# Fitting a helical minibinder to a single-stranded DNA-binding protein

How can helices grip a surface that mixes oily side chains, charges of both signs and polar backbone groups? That is the problem posed by this patch of strands and loops on the single-stranded DNA-binding protein from Pseudomonadota. All structures and binding outcomes here are computed rather than measured.

Target sequence: MALTSLIQVLKVNEKRSGSKDGRAWEMQDAECVLLNDDGEMEQVGVLQLPKALMGDAAPVPGIYMGAFALQAGMRDRRINAILTALTPYTRGKAGPAAGASAAPKV

Starting binder, 90 residues: SNSLEEYFERYLNDFRYVFRIVREQLGDNRRFIREAERILEEFEEEFRRKRAEIEAKGDEELSEEERREVRSIFQAALRKLLRLFQAALQ

On the binder's helix 1, D14, Y17, V18, I21, E24 and Q25 face target L10, K11, E31 and V44. On helix 3, L82, F85, Q86 and L89 meet target Q8, L10, V33, P61 and I63. Each round alters the incumbent, the best design so far. Residues belong to the binder unless labelled as the target's.

## Round 1

Problem: Is there any predicted binding penalty from D14Y with Q25D?

Solution: Yes, a large one, so the starting design stays. On helix 1, D14 rests against target V44, while Q25 hydrogen-bonds to the backbone of target L10 and touches target K11. The variant cannot be placed reliably. Aspartate may fail to replace glutamine as a hydrogen-bond donor, but neither substitution is tested alone.

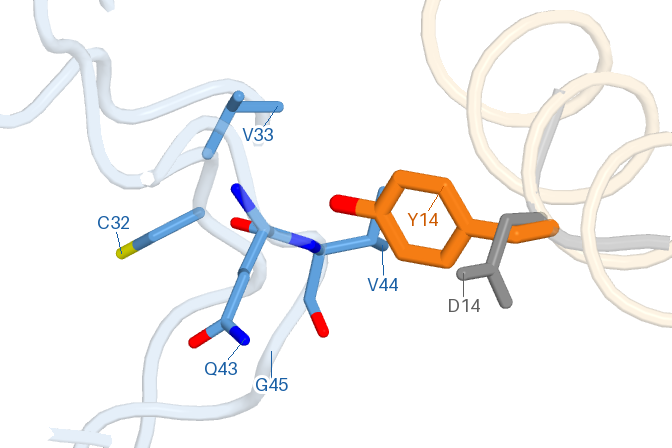
D14Y near target V33, Q43 and V44, with the old side chain gray, the new one orange and target residues blue. Here and below, any dashes link polar atoms that lie close in one sampled model; a bond that most other predictions lack is treated as absent in the text.

## Round 2

Problem: Would D14E with L82E bind any differently from the incumbent?

Solution: Yes, far more weakly by prediction, and both are dropped. D14 originally contacts target V44, and L82 on helix 3 lies against target Q8 and V33. No dependable pose emerges. Burying a carboxylate beside target V33 could be costly, though the longer acid at 14 may contribute.

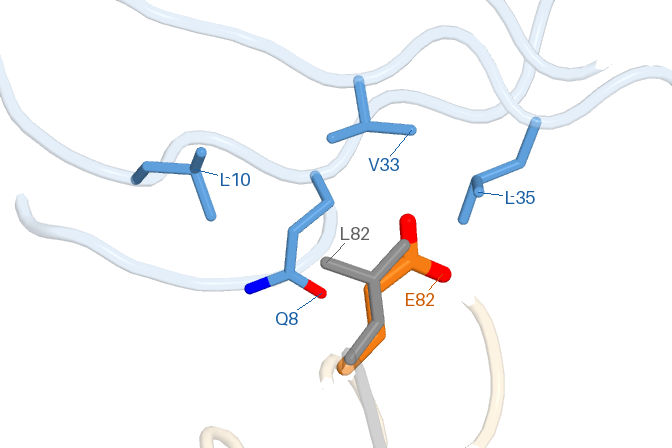
L82E beside target Q8, L10, V33 and L35.

## Round 3

Problem: Do Y17T and L82H weaken or strengthen the binder's grip?

Solution: They greatly weaken the predicted grip and are discarded. Y17 on helix 1 hydrogen-bonds to target E31 and leans on target V44. Threonine may be too short to do either, while histidine puts a polar ring in place of leucine near target V33. With the variant's placement uncertain, both explanations are inferences.

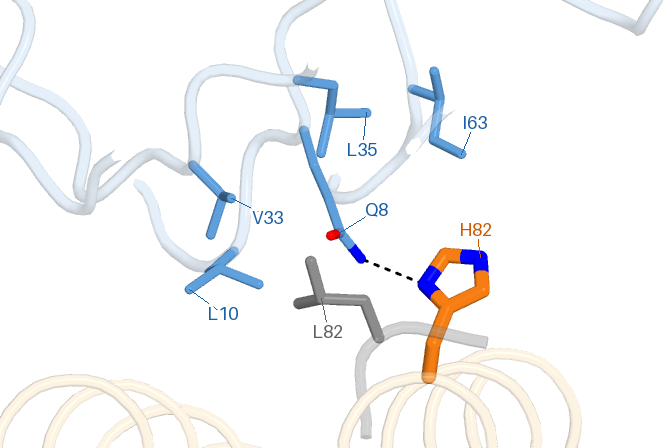
L82H among target Q8, L10, V33 and I63.

## Round 4

Problem: Does L82Y make this a better binder?

Solution: No, it is predicted to be far worse, and leucine stays. This substitution alone, at the contact with target Q8 and V33, leaves no trustworthy pose. Together with the glutamate and histidine variants, it suggests that position 82 suits a compact, nonpolar side chain.

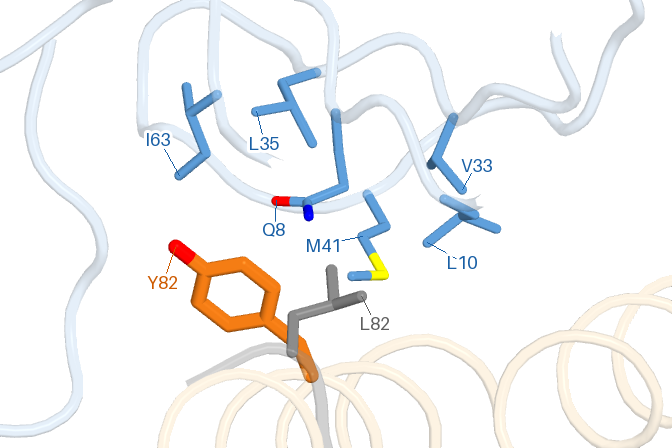
L82Y with target Q8, L10, V33 and M41.

## Round 5

Problem: Do Y17R and Q25V carry any binding penalty?

Solution: None; they bring a predicted bonus, and both enter the incumbent. Arginine turns the hydrogen bond to target E31 into a salt bridge, giving up tyrosine's contact with target V44. V25 loses the backbone hydrogen bond and only grazes target L10 and K11, while L89 leaves target P61. Charge pairing plausibly outweighs these losses, but the credit cannot be divided.

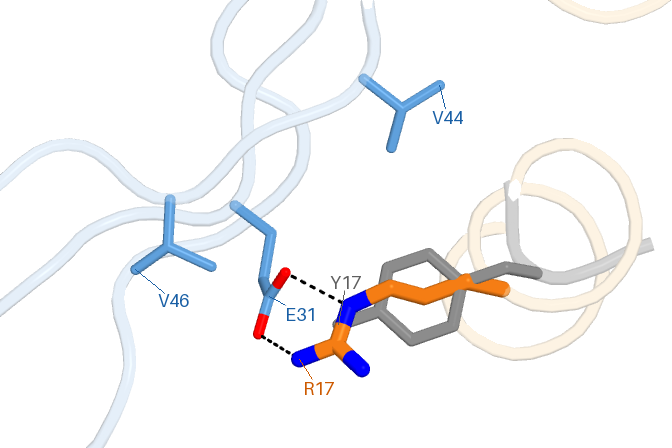
Y17R near target E31, V44 and V46.

## Round 6

Problem: Would R71K, F74W and Q86M change how tightly the binder holds the target?

Solution: Yes, it holds more tightly in the model, and all three helix 3 substitutions carry forward. R71 has no stable partner, whereas K71 forms a salt bridge with target E42. F74 only brushes target E42 and V44, whereas the broader W74 ring lies against target M41 and E42. Position 86 remains peripheral. L89 regains target P61, and L82 loses target V33. The added charge pair and ring packing may together explain the gain.

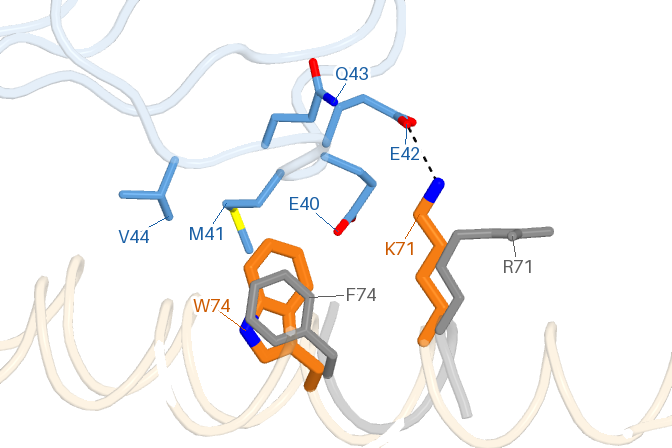
F74W and R71K alongside target M41, E42 and V44.

## Round 7

Problem: Is the grip weakened or strengthened by I21L, E24L and F85V?

Solution: It is sharply weakened in the prediction, so the incumbent stands. I21 nestles against target L10, K11 and E31, E24 pairs with target K11, and F85 covers target L10. The substitutions respectively move a branch, remove a charge and shrink a hydrophobic surface. Any could matter, and there is no reliable pose to distinguish them.

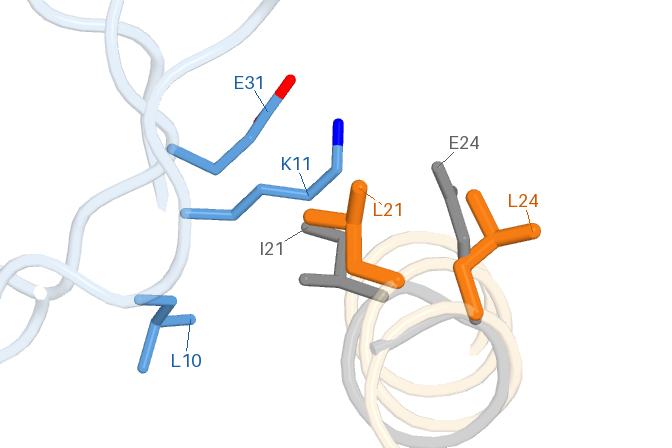
I21L and E24L facing target L10, K11 and E31.

## Round 8

Problem: Do R17D and Q75Y make a better binder?

Solution: No, a much worse one by prediction, and neither is kept. R17 pairs with target E31, and Q75 on helix 3 hydrogen-bonds to the backbone of target M41. The variant has no convincing placement. Aspartate probably repels target E31, and tyrosine may not fit where glutamine's amide reaches the backbone.

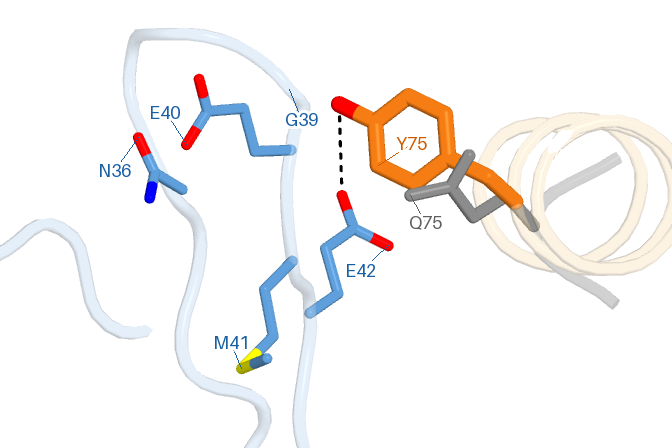
Q75Y beside target E40, M41 and E42.

## Round 9

Problem: Is there any binding cost to R79I with M86H?

Solution: Yes, a cost is predicted, and the pair is dropped. On helix 3, I79 preserves arginine's packing against target M41 but loses its salt bridge to target E40. H86 loses methionine's faint contact with target Q8 and G62. D14 gains a hydrogen bond to the backbone of target V44, but V25 and L89 lose their packing against target K11 and P61, respectively. The missing charge is one plausible cause.

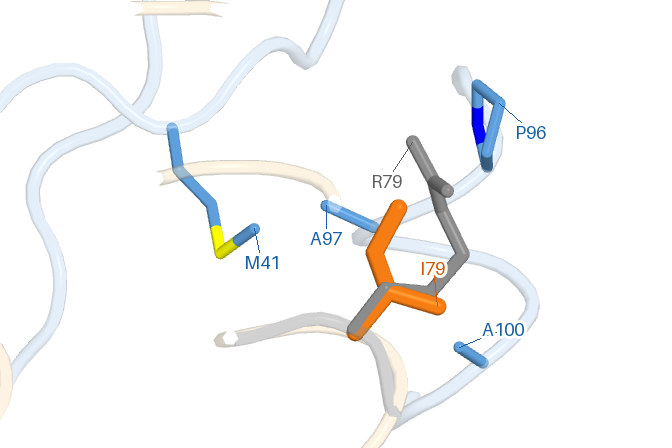
R79I with target M41, P96, A97 and A100.

## Round 10

Problem: Would R79H alone bind any differently from the incumbent?

Solution: Yes, it is expected to bind more weakly, so arginine remains. Like isoleucine, histidine keeps the contact with target M41 and loses the salt bridge to target E40. Histidine is shorter and mostly neutral, so both variants suggest that reach and positive charge help beside this acidic loop residue.

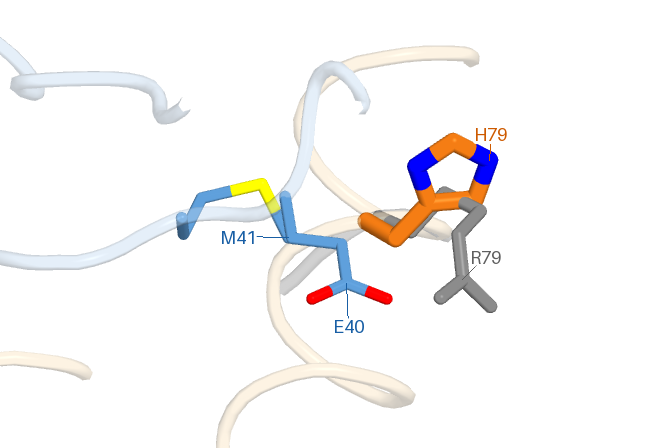
R79H next to target E40 and M41.

## Round 11

Problem: Does F85Y loosen or tighten the grip?

Solution: It tightens the predicted grip and joins the incumbent. The ring on helix 3 still covers target L10, and its new hydroxyl hydrogen-bonds to that residue's backbone. Elsewhere, D14 gains a hydrogen bond to the backbone of target V44, and L82 reaches target L10. Tyrosine seems to suit this strand because it satisfies a polar group without sacrificing packing.

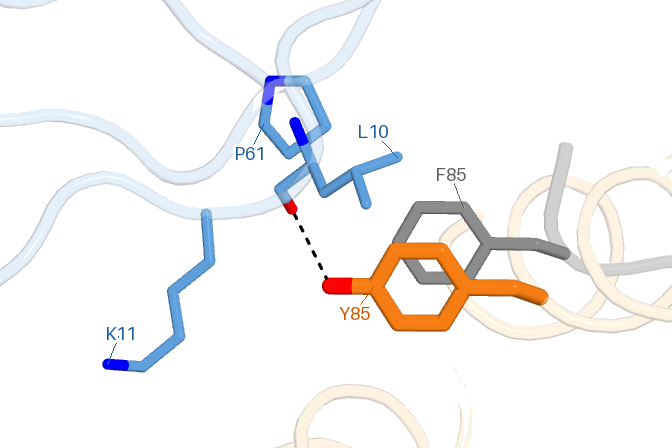
F85Y near target L10, K11 and P61.

## Round 12

Problem: Do I21M and M86H improve the binder?

Solution: No, predicted binding worsens, and both are discarded. M21 touches target L10, K11 and E31 just as isoleucine does, so its partners alone explain little. M86, by now resting on target P61, becomes a histidine that merely skims target Q8. K71 and W74 add packing, but the D14 backbone bond, the E24 salt bridge and the L89 contact disappear. Either substitution could be responsible.

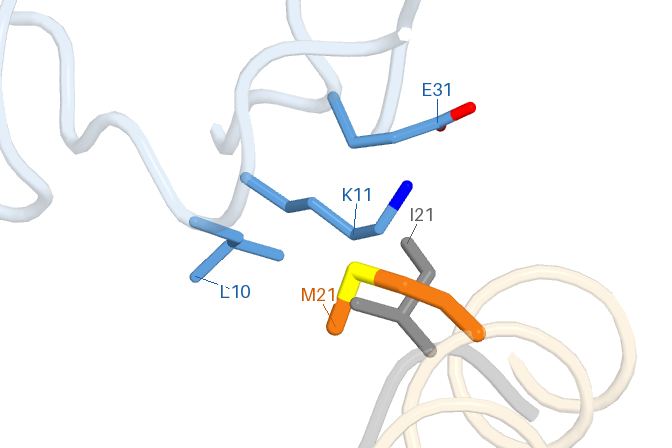
I21M facing target L10, K11 and E31.

## Round 13

Problem: Is there any binding penalty from Y85V?

Solution: Yes, a large predicted penalty, so tyrosine stays. Valine loses both the packing and the backbone hydrogen bond at target L10. L82 picks up target M41, but D14 loses its backbone bond and V25 its packing against target K11. Valine is probably too short to span a gap that both aromatic rings cross.

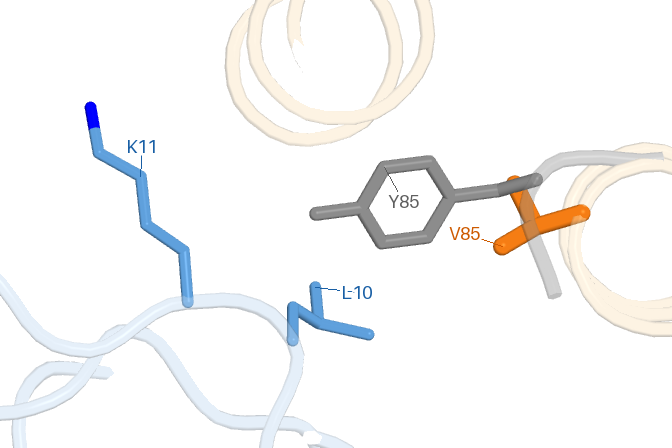
Y85V with target L10 and K11.

## Round 14

Problem: Would R17H leave the binder binding any differently?

Solution: No, predicted binding is essentially unchanged, and the incumbent keeps arginine. Histidine replaces the salt bridge to target E31 with a hydrogen bond, while D14 loses its backbone bond. A suitable hydrogen-bond donor may therefore suffice here, which cautions against crediting round 5 to charge alone.

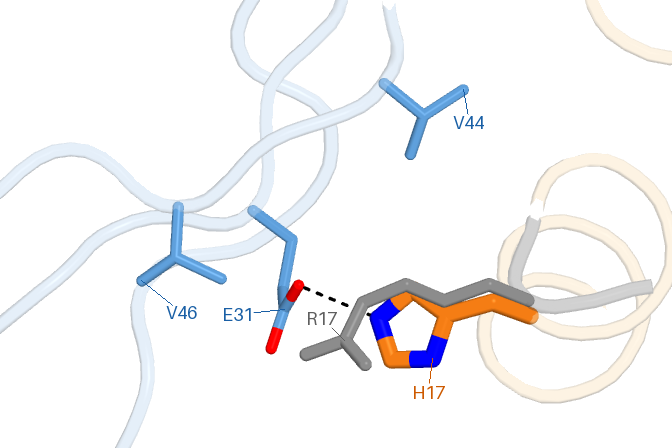
R17H near target E31, V44 and V46.

## Round 15

Problem: Do G27R and L82V weaken or strengthen the hold on the target?

Solution: They strengthen the modelled hold, and both carry forward. L82 at this stage rests on target L10, whereas V82 meets target Q8, L10 and M41. A smaller branched side chain may let helix 3 settle more snugly. Position 27, in a loop, makes no lasting target contact before or after, though an indirect contribution remains possible.

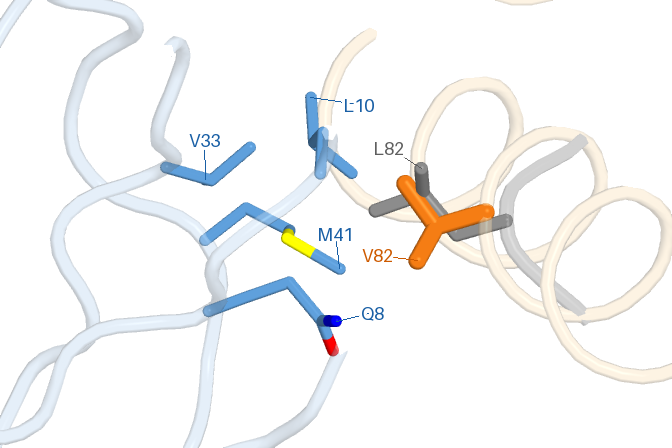
L82V among target Q8, L10, V33 and M41.

## Round 16

Problem: Do D14W, V82I and M86T make this a better binder?

Solution: No, it is predicted to bind about the same, and none is adopted. W14 retains the packing and backbone hydrogen bond at target V44 and adds target Q43. I82 keeps valine's partners. T86 gives up target P61 for a glancing touch on target Q8, and Q75 loses its packing against target M41. Gains and losses may cancel, or each may matter little.

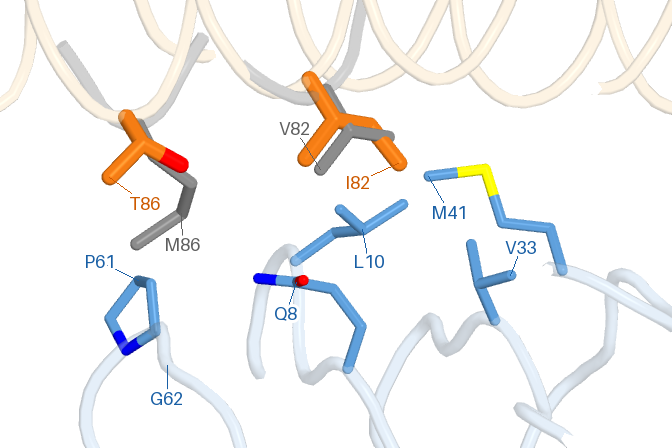
V82I and M86T with target Q8, L10, M41 and P61.

## Round 17

Problem: Do E24W, W74H and L78W incur any binding penalty?

Solution: Yes, a penalty is predicted, and the incumbent holds. W24 touches target K11 but cannot keep glutamate's salt bridge. H74 retains target M41 and loses target E42. On helix 3, W78 extends leucine's contact with target M41 to target V33 and L35.

The pose shifts: K71 switches from target E42 to E40, R17 trades its salt bridge for contact with target V44, V18 meets target M41, and D14 loses its backbone bond. The added bulk may buy packing at the expense of polar alignment.

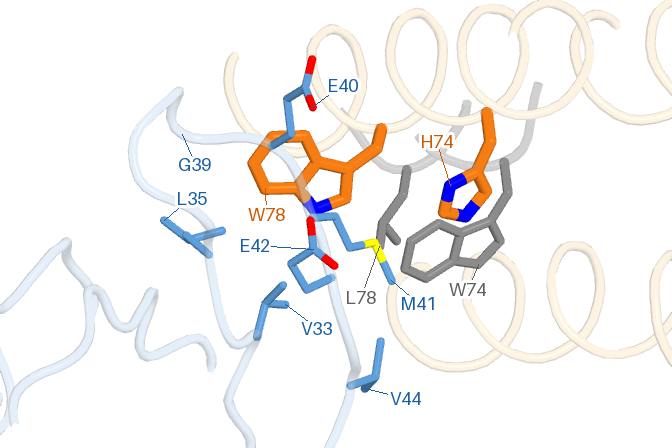
L78W and W74H near target V33, L35, M41 and E42.

## Round 18

Problem: Would R17F with V25W bind any differently from the incumbent?

Solution: Yes, far more weakly by prediction, and neither is kept. F17 lies against target E31 with no charge or donor to replace arginine's salt bridge. W25 loses even valine's light touch on target K11. W74 gains target V44 and R79 pairs with target E40, but the D14 backbone bond and Q75 packing vanish. Covering a carboxylate with a nonpolar ring is a likely cost, although V25W may share the blame.

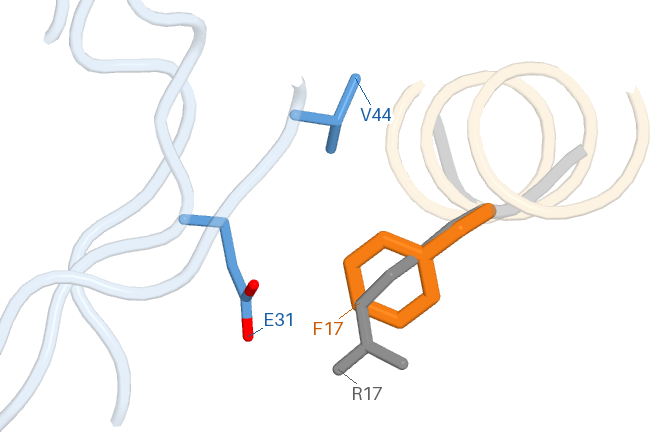
R17F beside target E31 and V44.

## The final design

The overall best comes from round 15 and carries Y17R, Q25V, G27R, R71K, F74W, L82V, F85Y and Q86M. It is predicted to bind far better than the start, with a confidently modelled interface.

Final sequence: SNSLEEYFERYLNDFRRVFRIVREVLRDNRRFIREAERILEEFEEEFRRKRAEIEAKGDEELSEEERREVKSIWQAALRKLVRLYMAALQ

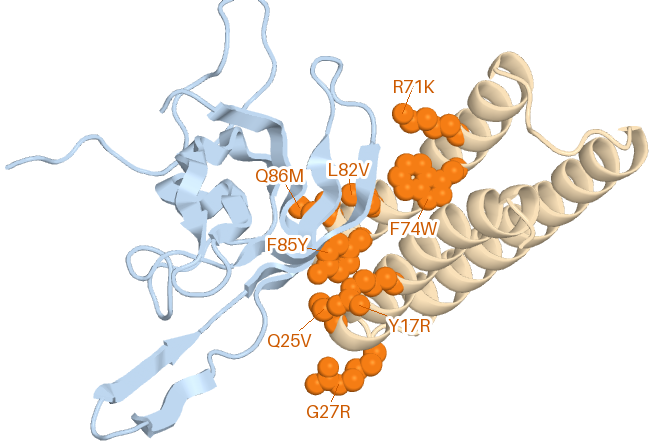
The whole final complex, with the target pale blue, the binder pale orange and side chains that differ from the start as orange spheres.

## What this target wants

On helix 1, the predictions favor nonpolar V18 and I21 over target L10, flanked by polar partners: arginine or histidine at 17 for target E31, and glutamate at 24 for target K11. At 14, both aspartate and tryptophan can engage the backbone of target V44.

On helix 3, they favor valine or isoleucine at 82 and tyrosine at 85, which engages both the side chain and backbone of target L10. W74, Q75 and L78 gather around target M41, K71 pairs with target E42, and nonpolar M86 and L89 cover target P61. Arginine is preferred at 79, although its salt bridge is not a steady feature of the final model.

Single substitutions argue against tyrosine at 82, valine at 85 and histidine at 79. With less certainty, combined substitutions suggest avoiding polar residues at 82, an acid or a nonpolar ring at 17, histidine at 86, loss of the charge at 24, and bulk that pushes the polar contacts out of line.